Target, the putative phage tail tube protein gp19 from Geotalea: MDGEMPFPQFRYLVESHGIFAGFSQVTLDQEDLSLHDREKLKLQTANLVLSSGMLTFGTDLYKWLCSVKPQTIERRTISITLHNDTHQKIAAWQVSSAFPVKVRGLQLKSSGHEVVIELIEVEHRGIELIEQL

Starting design, an 86-residue minibinder: SKKEKEEKDEEAPRGWYMLQSILGGFLEELENAKSPEELEKIHEKYKKKLKEFVEEVNKKGAFEADVDLDLSLEELMEMKEFLKKQ

A model of the two together, with the target as the first chain:
Amino acid sequence: MDGEMPFPQFRYLVESHGIFAGFSQVTLDQEDLSLHDREKLKLQTANLVLSSGMLTFGTDLYKWLCSVKPQTIERRTISITLHNDTHQKIAAWQVSSAFPVKVRGLQLKSSGHEVVIELIEVEHRGIELIEQL
Amino acid sequence: SKKEKEEKDEEAPRGWYMLQSILGGFLEELENAKSPEELEKIHEKYKKKLKEFVEEVNKKGAFEADVDLDLSLEELMEMKEFLKKQ
Repeated sequence: MDGEMPFPQFRYLVESHGIFAGFSQVTLDQEDLSLHDREKLKLQTANLVLSSGMLTFGTDLYKWLCSVKPQTIERRTISITLHNDTHQKIAAWQVSSAFPVKVRGLQLKSSGHEVVIELIEVEHRGIELIEQL
Repeated sequence: SKKEKEEKDEEAPRGWYMLQSILGGFLEELENAKSPEELEKIHEKYKKKLKEFVEEVNKKGAFEADVDLDLSLEELMEMKEFLKKQ
């Protein structure tokens, strides 16, 4: 095991500006993201659903939470990678102009200084498959 | 020319950013608290703020939220200690 990936217990790793979250499931139009080929992805307007996930409080998350301005909306490009049982990256996507529209089951966990999320739904302006083995 | 488009583009993200702002305020007040009694008061304050926020956004439907701040005093003290190291 060369180096430790963030959140190795999760199949999907989601990253934006150095902040990482792990999710057990990522779906698009009720189908696992990995089952969408490039052609299908270009036609999709459905929201992205991220399920059974976790974030950390880390320095970047804390600063991010404290710096938000409600009147200023910032859409971000996010990266999603899928890993196999040996923690090797087997696929990667880039999600353009993303922002959350639904959060369910958000819990602050003191023991790990983490945020646990049952589900987060993300609106976007496109998903591109960057890499696939 | 399309004020409606501009307002729609900001409606859903505003809910998310308001949630972040409330949670950020909670963490900031926890960090600055000077006693366990202050931690408990801050906790109750923000549980109420989140409940009201969640009810409002869920009623409007543009952003949906379900947030749980069920934390014990011991957990609040642990969070404060972590925040001071930032």

The site combined an exposed strand edge with neighbouring hydrophobic surfaces. The binder's only strand paired with the target backbone between Val101 and Leu106. Its first helix lay across target Trp64, Ile73, Phe99 and Pro100, and its third met target Phe57, Tyr62 and His113.

All structures and changes in binding described here were computed, and none was measured experimentally. Each design was made from the working design, the best found up to that point, and compared with it. Substitutions always refer to the binder.

## Design 1: F26I and E64D

Phe26, in the binder's first helix, rested against target Leu108. Glu64, in its strand, made backbone hydrogen bonds to target Val101 and Val103 and a salt bridge to target Lys102. The variant's predicted interaction lost much of its strength, and neither substitution was kept. No reliable pose emerged, so the effects of removing the ring and shortening the acid could not be traced.

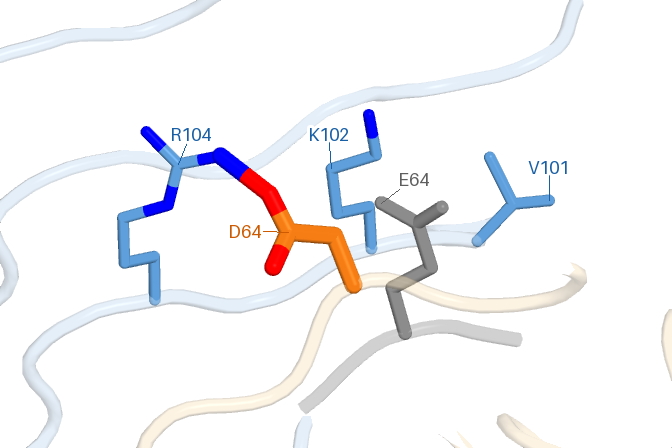
E64D beside target Val101, Lys102 and Arg104, with the old side chain gray, the new one orange and target residues blue. Here and below, any dashes link polar atoms that lie close in one sampled model; the text goes by what most predictions agree on, which may be fewer bonds.

## Design 2: L27E and L71Y

Leu27, in the binder's first helix, packed against target Phe57, while loop residue Leu71 grazed target Leu108. Predicted affinity declined sharply, and the pair was dropped. The binder could not be placed with confidence. A carboxylate beside a nonpolar surface may have been costly, although the bulkier tyrosine could also have contributed.

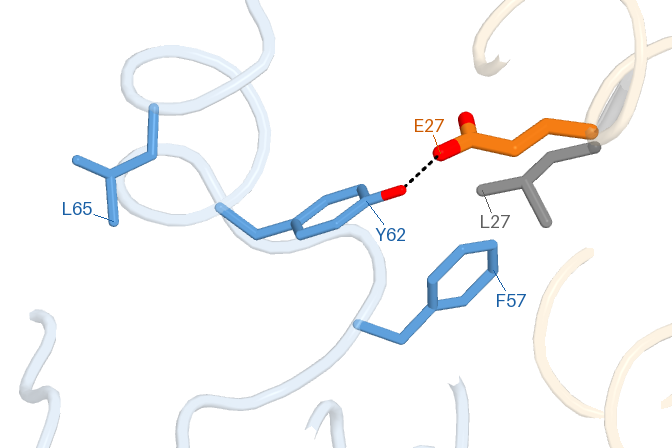
L27E with target Phe57, Tyr62 and Leu65.

## Design 3: D68S

Asp68, in the binder's strand, shared a backbone hydrogen bond with target Leu106 and lay against target Gln107. With serine, the interface was predicted to bind about as well, and the working design stayed unchanged. Ser68 only brushed target Leu106, suggesting that the contacts at this end of the strand contributed little.

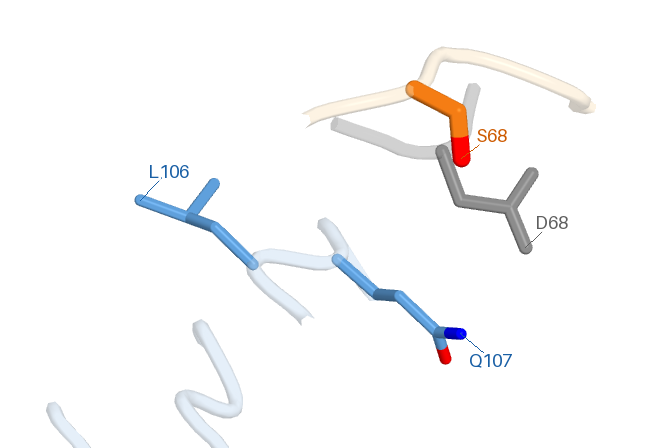
D68S beside target Leu106 and Gln107.

## Design 4: E31K and D68K

Two binder acids became lysines: Glu31, hydrogen-bonded from the first helix to target Tyr62, and Asp68, beside target Leu106 and Gln107. The modelled interaction gained strength, and this became the working design.

Lys68 retained the backbone bond, but Lys31 scarcely reached target Tyr62, and binder Tyr17 lost its hydrogen bond to the backbone of target Glu74. These contacts did not explain the gain, which could not be assigned to either lysine alone.

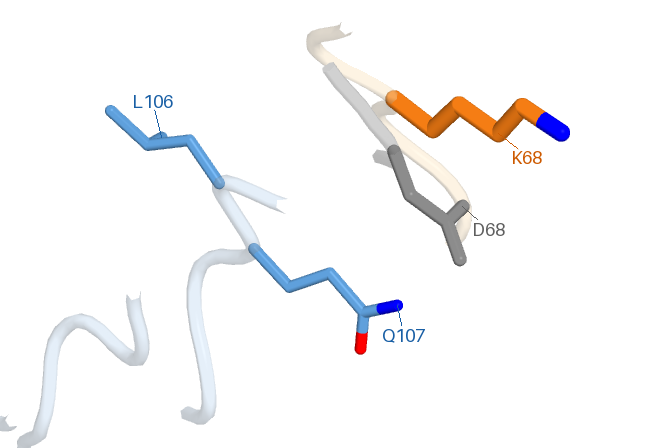
D68K beside target Leu106 and Gln107.

## Design 5: F63L

Phe63, in the loop before the binder's strand, covered target Pro100, Val101 and Val103. Expected affinity declined with leucine, so phenylalanine stayed. Leu63 reached the first two residues but lost the third. The patch apparently needed the breadth of the ring as well as its hydrophobicity.

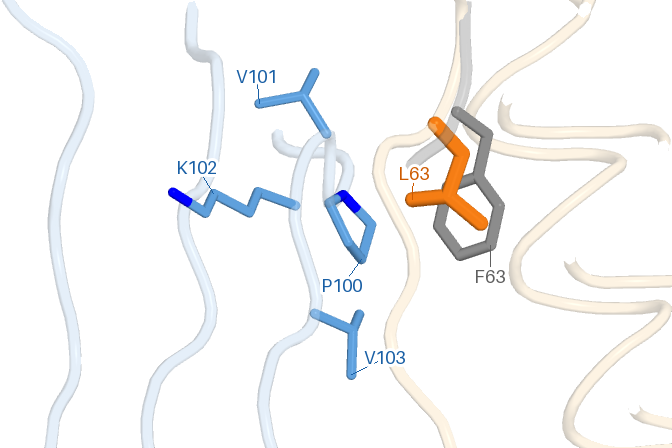
F63L against target Pro100, Val101, Lys102 and Val103.

## Design 6: Q20E and E28V

In the binder's first helix, Gln20 lay against target Trp64 and Leu65 and hydrogen-bonded to the former's backbone, while Glu28 bonded to target Tyr62. The altered interface was predicted to bind worse, and the pair was set aside.

Glu20 gained a salt bridge to target Arg76 and Val28 met target Cys66, but both hydrogen bonds disappeared, as did binder Leu23's contact with target Leu65. Unlike an amide, a carboxylate cannot donate to a backbone carbonyl, which may account for part of the loss.

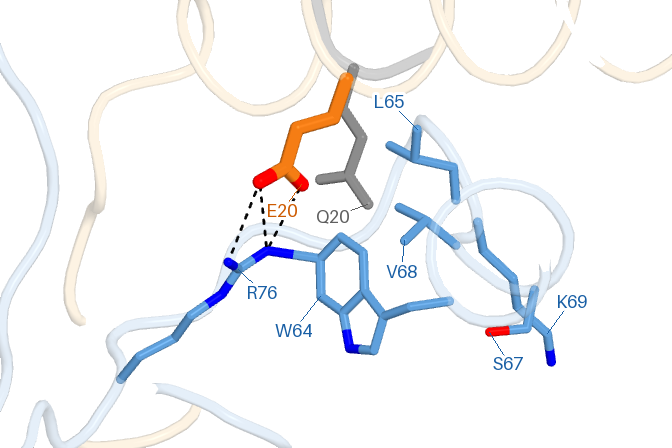
Q20E among target Trp64, Leu65, Val68 and Arg76.

## Design 7: E64M and E78K

Binder Glu64 formed the salt bridge to target Lys102, and Glu78, in the third helix, skimmed target Ser110 and Ser111. The computed interaction lost strength, and neither substitution was retained.

Met64 preserved its backbone pairing without the salt bridge, and Lys78 remained peripheral. Further along the strand, binder Asp66 and Lys68 lost their backbone bonds to target Leu106. This loosening may have mattered, but which substitution caused it was unclear.

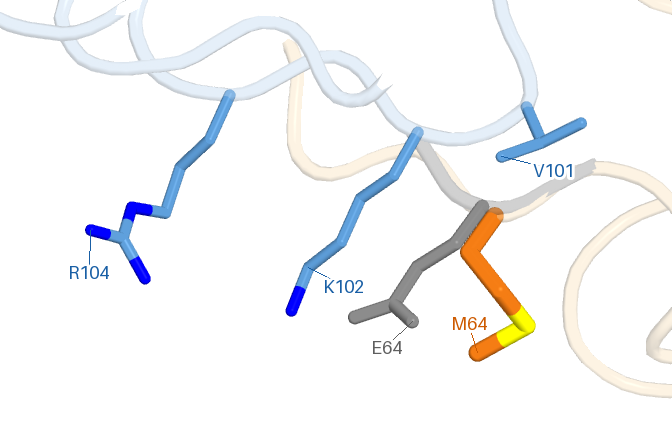
E64M beside target Val101, Lys102 and Arg104.

## Design 8: I42V

Ile42, in the binder's second helix, had no persistent contact with the target. Predicted affinity showed no real departure from the working design, which was retained. Valine also stayed clear of the interface, and the fold presumably tolerated the loss of one methyl group.

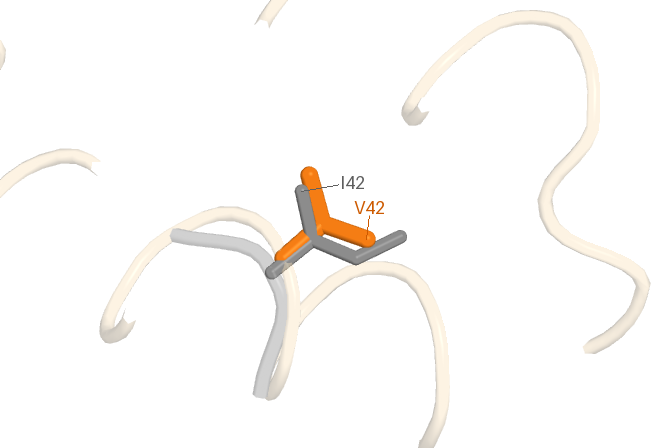
I42V, with no target residue near enough to be drawn.

## Design 9: P13E and W16Y

In the binder's first helix, Pro13 touched target Phe99, and Trp16 sat among target Trp64, Pro100, Val103 and Ile120. The variant interface was modelled as binding far worse, and the pair was rejected.

Glu13 added contact with target Ile73 and a salt bridge to target Arg75. Tyr16, however, no longer reached target Val103 or Ile120, and the strand lost its bonds to target Leu106. The smaller ring plausibly underfilled a hydrophobic hollow, although its effect was not isolated.

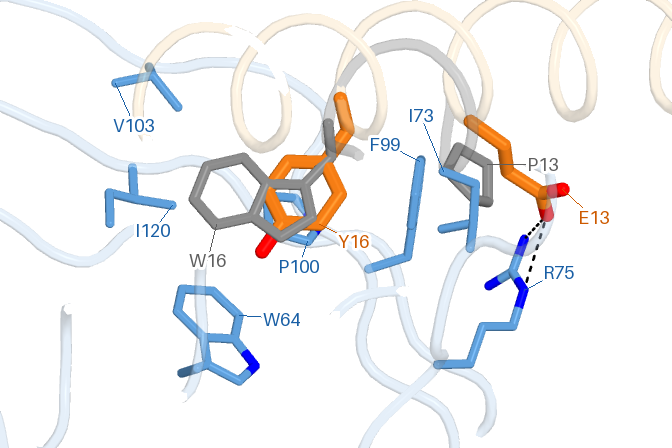
W16Y and P13E among target Trp64, Ile73, Arg75, Phe99, Pro100, Val103 and Ile120.

## Design 10: L23H and A62M

Leu23, in the binder's first helix, leaned on target Leu65, and loop residue Ala62 lightly touched target Val101. Computed affinity fell steeply, and both substitutions were discarded. Without a trustworthy pose, the cause remained uncertain. A polar imidazole may have suited the leucine-rich surface poorly, or methionine may have crowded the loop.

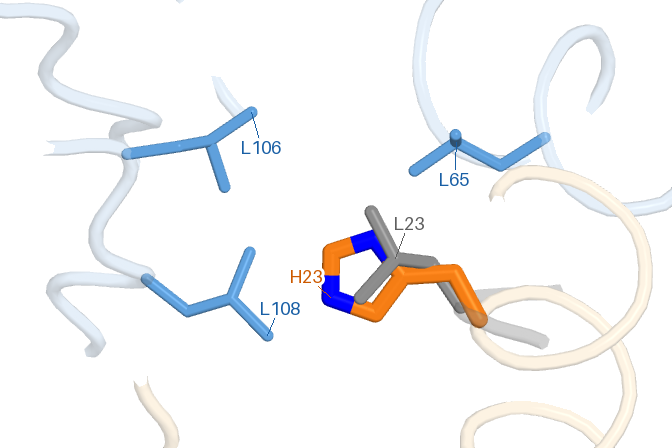
L23H laid onto the earlier design's pose, near target Leu65, Leu106 and Leu108.

## Design 11: P13M

Binder Pro13, resting on target Phe99, was now replaced alone. The predicted interaction gained greatly in strength, and the variant became the working design.

Met13 spanned target Ile73, Glu74, Arg75 and Phe99. Binder Arg14 and Tyr17 gained contacts with target Ile73 and Thr72, respectively, and binder Lys5 formed a salt bridge to target Glu123. The long, flexible side chain probably filled space between the target's loop and strand, and removing proline may also have relaxed the helix.

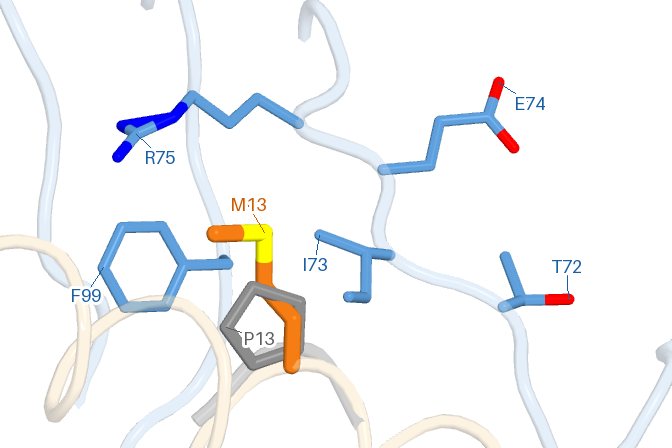
P13M among target Thr72, Ile73, Glu74, Arg75 and Phe99.

## Design 12: A12I and G24S

Two small residues of the binder's first helix were enlarged: Ala12, against target Phe99, and Gly24, just within reach of target Leu65 and Cys66. The interface was predicted to bind much worse, and the pair was dropped.

Ile12 added contact with target Val101, and Ser24 grazed target Leu65. Meanwhile, the helix lost its recently gained packing against target Thr72 and Arg75, and binder Arg14 left target Ile73. Extra bulk at either position may have shifted the helix.

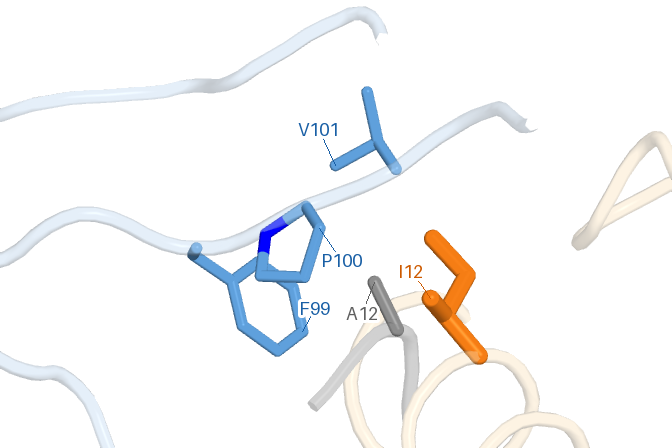
A12I beside target Phe99, Pro100 and Val101.

## Design 13: Y17T and D66W

Binder Tyr17 lay against target Val68, Thr72, Glu74 and Arg76, hydrogen-bonding to the last two. Strand residue Asp66 paired with target Val103, Gly105 and Leu106. The modelled interaction weakened, and the working design stood.

Thr17 bonded to the backbone of target Thr72 but lost target Glu74 and Arg76. Trp66 gave up the pairing with target Leu106 and a side-chain bond to target Gly105. Either reduced coverage of the loop or poorer strand pairing could have been responsible.

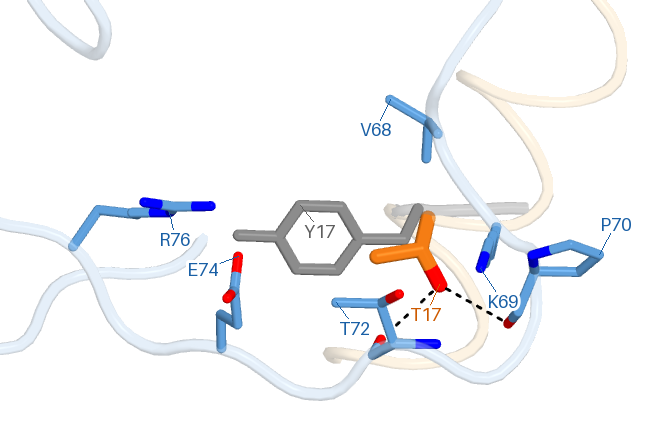
Y17T among target Val68, Thr72, Glu74 and Arg76.

## Design 14: E64K and Q86L

Binder Glu64 still held its salt bridge to target Lys102, and the terminal Gln86 touched target Thr59. Predicted affinity improved, and both substitutions entered the working design.

Lys64 kept the backbone bonds and still lay against target Lys102, so the salt bridge appeared dispensable. Leu86 settled on target Gly58 and Tyr62, and binder Tyr17 exchanged packing on target Arg76 for target Trp64. Leucine against an aromatic ring offered a plausible benefit, but neither substitution was tested alone.

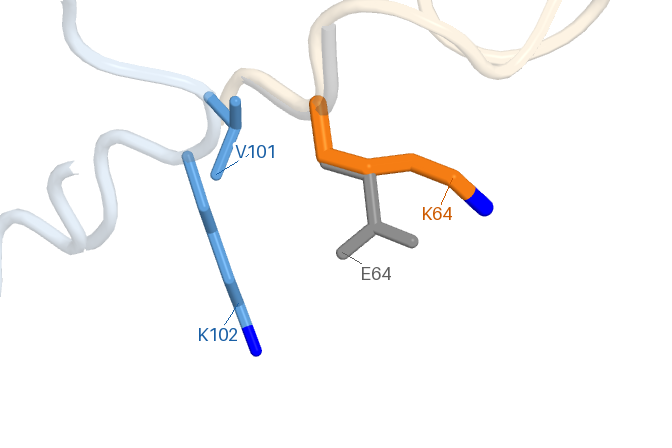
E64K beside target Val101 and Lys102.

## Design 15: M13A

Binder Met13 bridged target Ile73, Glu74, Arg75 and Phe99. With alanine, the interface was expected to bind worse, so methionine remained. Ala13 reached only target Ile73, and binder Trp16 lost target Ile120. Because alanine suits a helix well, the result suggested that methionine's benefit involved side-chain packing beyond any relief from removing proline.

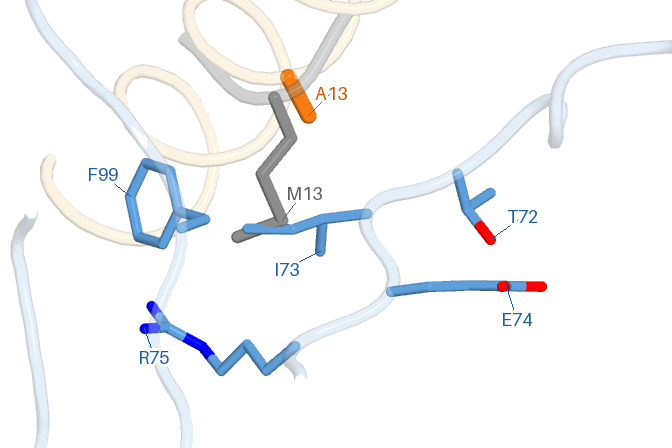
M13A among target Thr72, Ile73, Glu74, Arg75 and Phe99.

## Design 16: E28K

Glu28, in the binder's first helix, now made only glancing contact with target Tyr62 and Cys66. The computed interaction lost strength on charge reversal, and glutamate was kept. Lys28 packed against target Cys66, while binder Tyr17 lost packing with target Trp64, Thr72 and Glu74. The local contacts offered no clear explanation, though the distant losses hinted at a shifted helix.

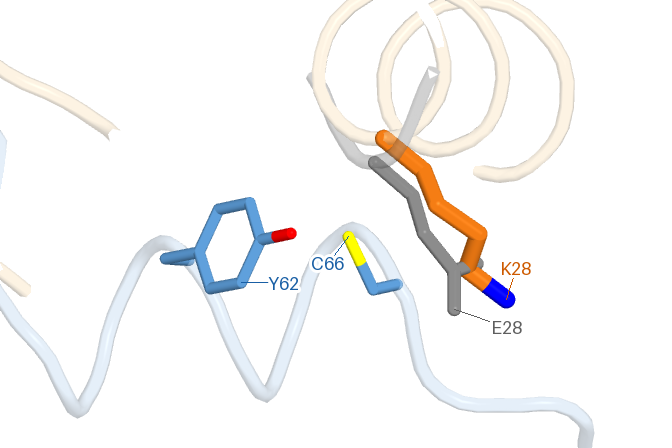
E28K near target Tyr62 and Cys66.

## Design 17: D9V and F82H

Asp9, in the binder's first helix, formed a salt bridge to target Arg75 and touched target Phe99, close to the like charge of target Glu123. Phe82, in the third helix, lay against target Phe57 and His113. Modelled affinity declined sharply, and the pair was rejected.

Val9 kept only target Phe99, and binder Lys5 also lost its salt bridge. His82 hydrogen-bonded to both former partners but no longer packed against target Phe57. The new bonds apparently could not offset the lost ion pairs, aromatic packing, or both.

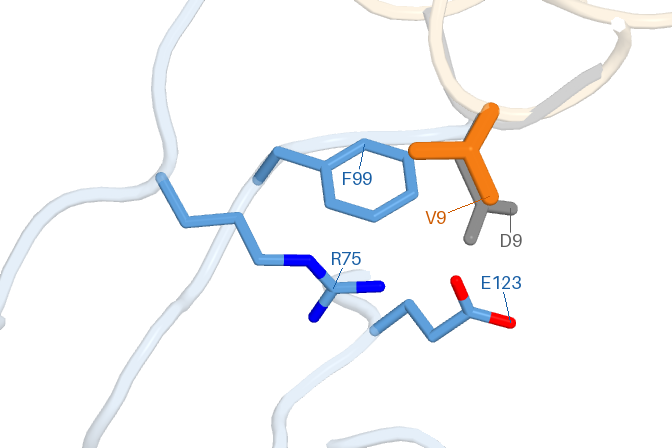
D9V with target Arg75, Phe99 and Glu123.

## Design 18: K5I and E10D

Early in the binder's first helix, Lys5 paired with target Glu123 and Glu10 touched target Ile73. The predicted interaction kept about the same strength, and the substitutions were not adopted. Asp10 preserved its contact, whereas Ile5 made no lasting one. The salt bridge probably contributed little, as is common for ion pairs exposed to water.

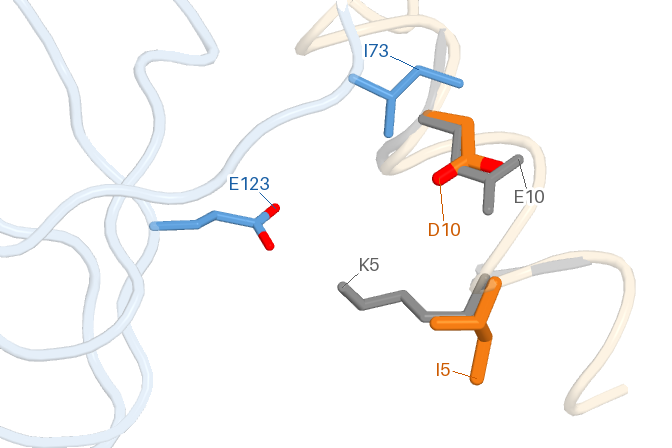
E10D and K5I with target Ile73 and Glu123.

## The final design and the target's preferences

Design 14 was the best overall, carrying P13M, E31K, E64K, D68K and Q86L. Its interface was confidently modelled and was predicted to bind far better than that of the starting design.

Final sequence: SKKEKEEKDEEAMRGWYMLQSILGGFLEELKNAKSPEELEKIHEKYKKKLKEFVEEVNKKGAFKADVKLDLSLEELMEMKEFLKKL

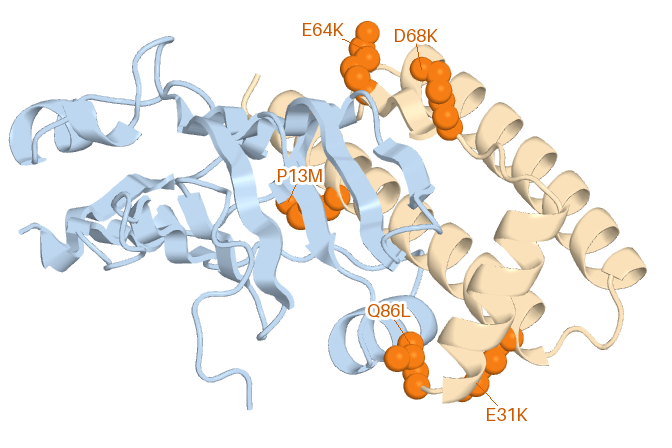
The final complex, with the target pale blue, the binder pale orange and side chains that differ from the start as orange spheres.

The predictions favored a binder that laid large side chains along its first helix and paired a strand with the target's edge. The clearest evidence supported a long nonpolar residue at binder position 13, between target Ile73 and Phe99, and an aromatic ring at 63, reaching target Val103. Paired substitutions suggested, less firmly, keeping binder Trp16, Tyr17 and Phe82 for packing, Asp9 and Gln20 for polar contacts, hydrophobic residues at 23, 26 and 27, and small ones at 12 and 24.

Binder positions 64, 66 and 68 held the target strand through backbone bonds. Aspartate at 66 added a side-chain bond, while 64 and 68 accepted lysine in favored pairs with Leu86 and Lys31, respectively. The predictions disfavored lysine at 28 and designs that shrank the packing residues, enlarged the small ones or put polar groups on hydrophobic surfaces, even when a new salt bridge or hydrogen bond appeared in return.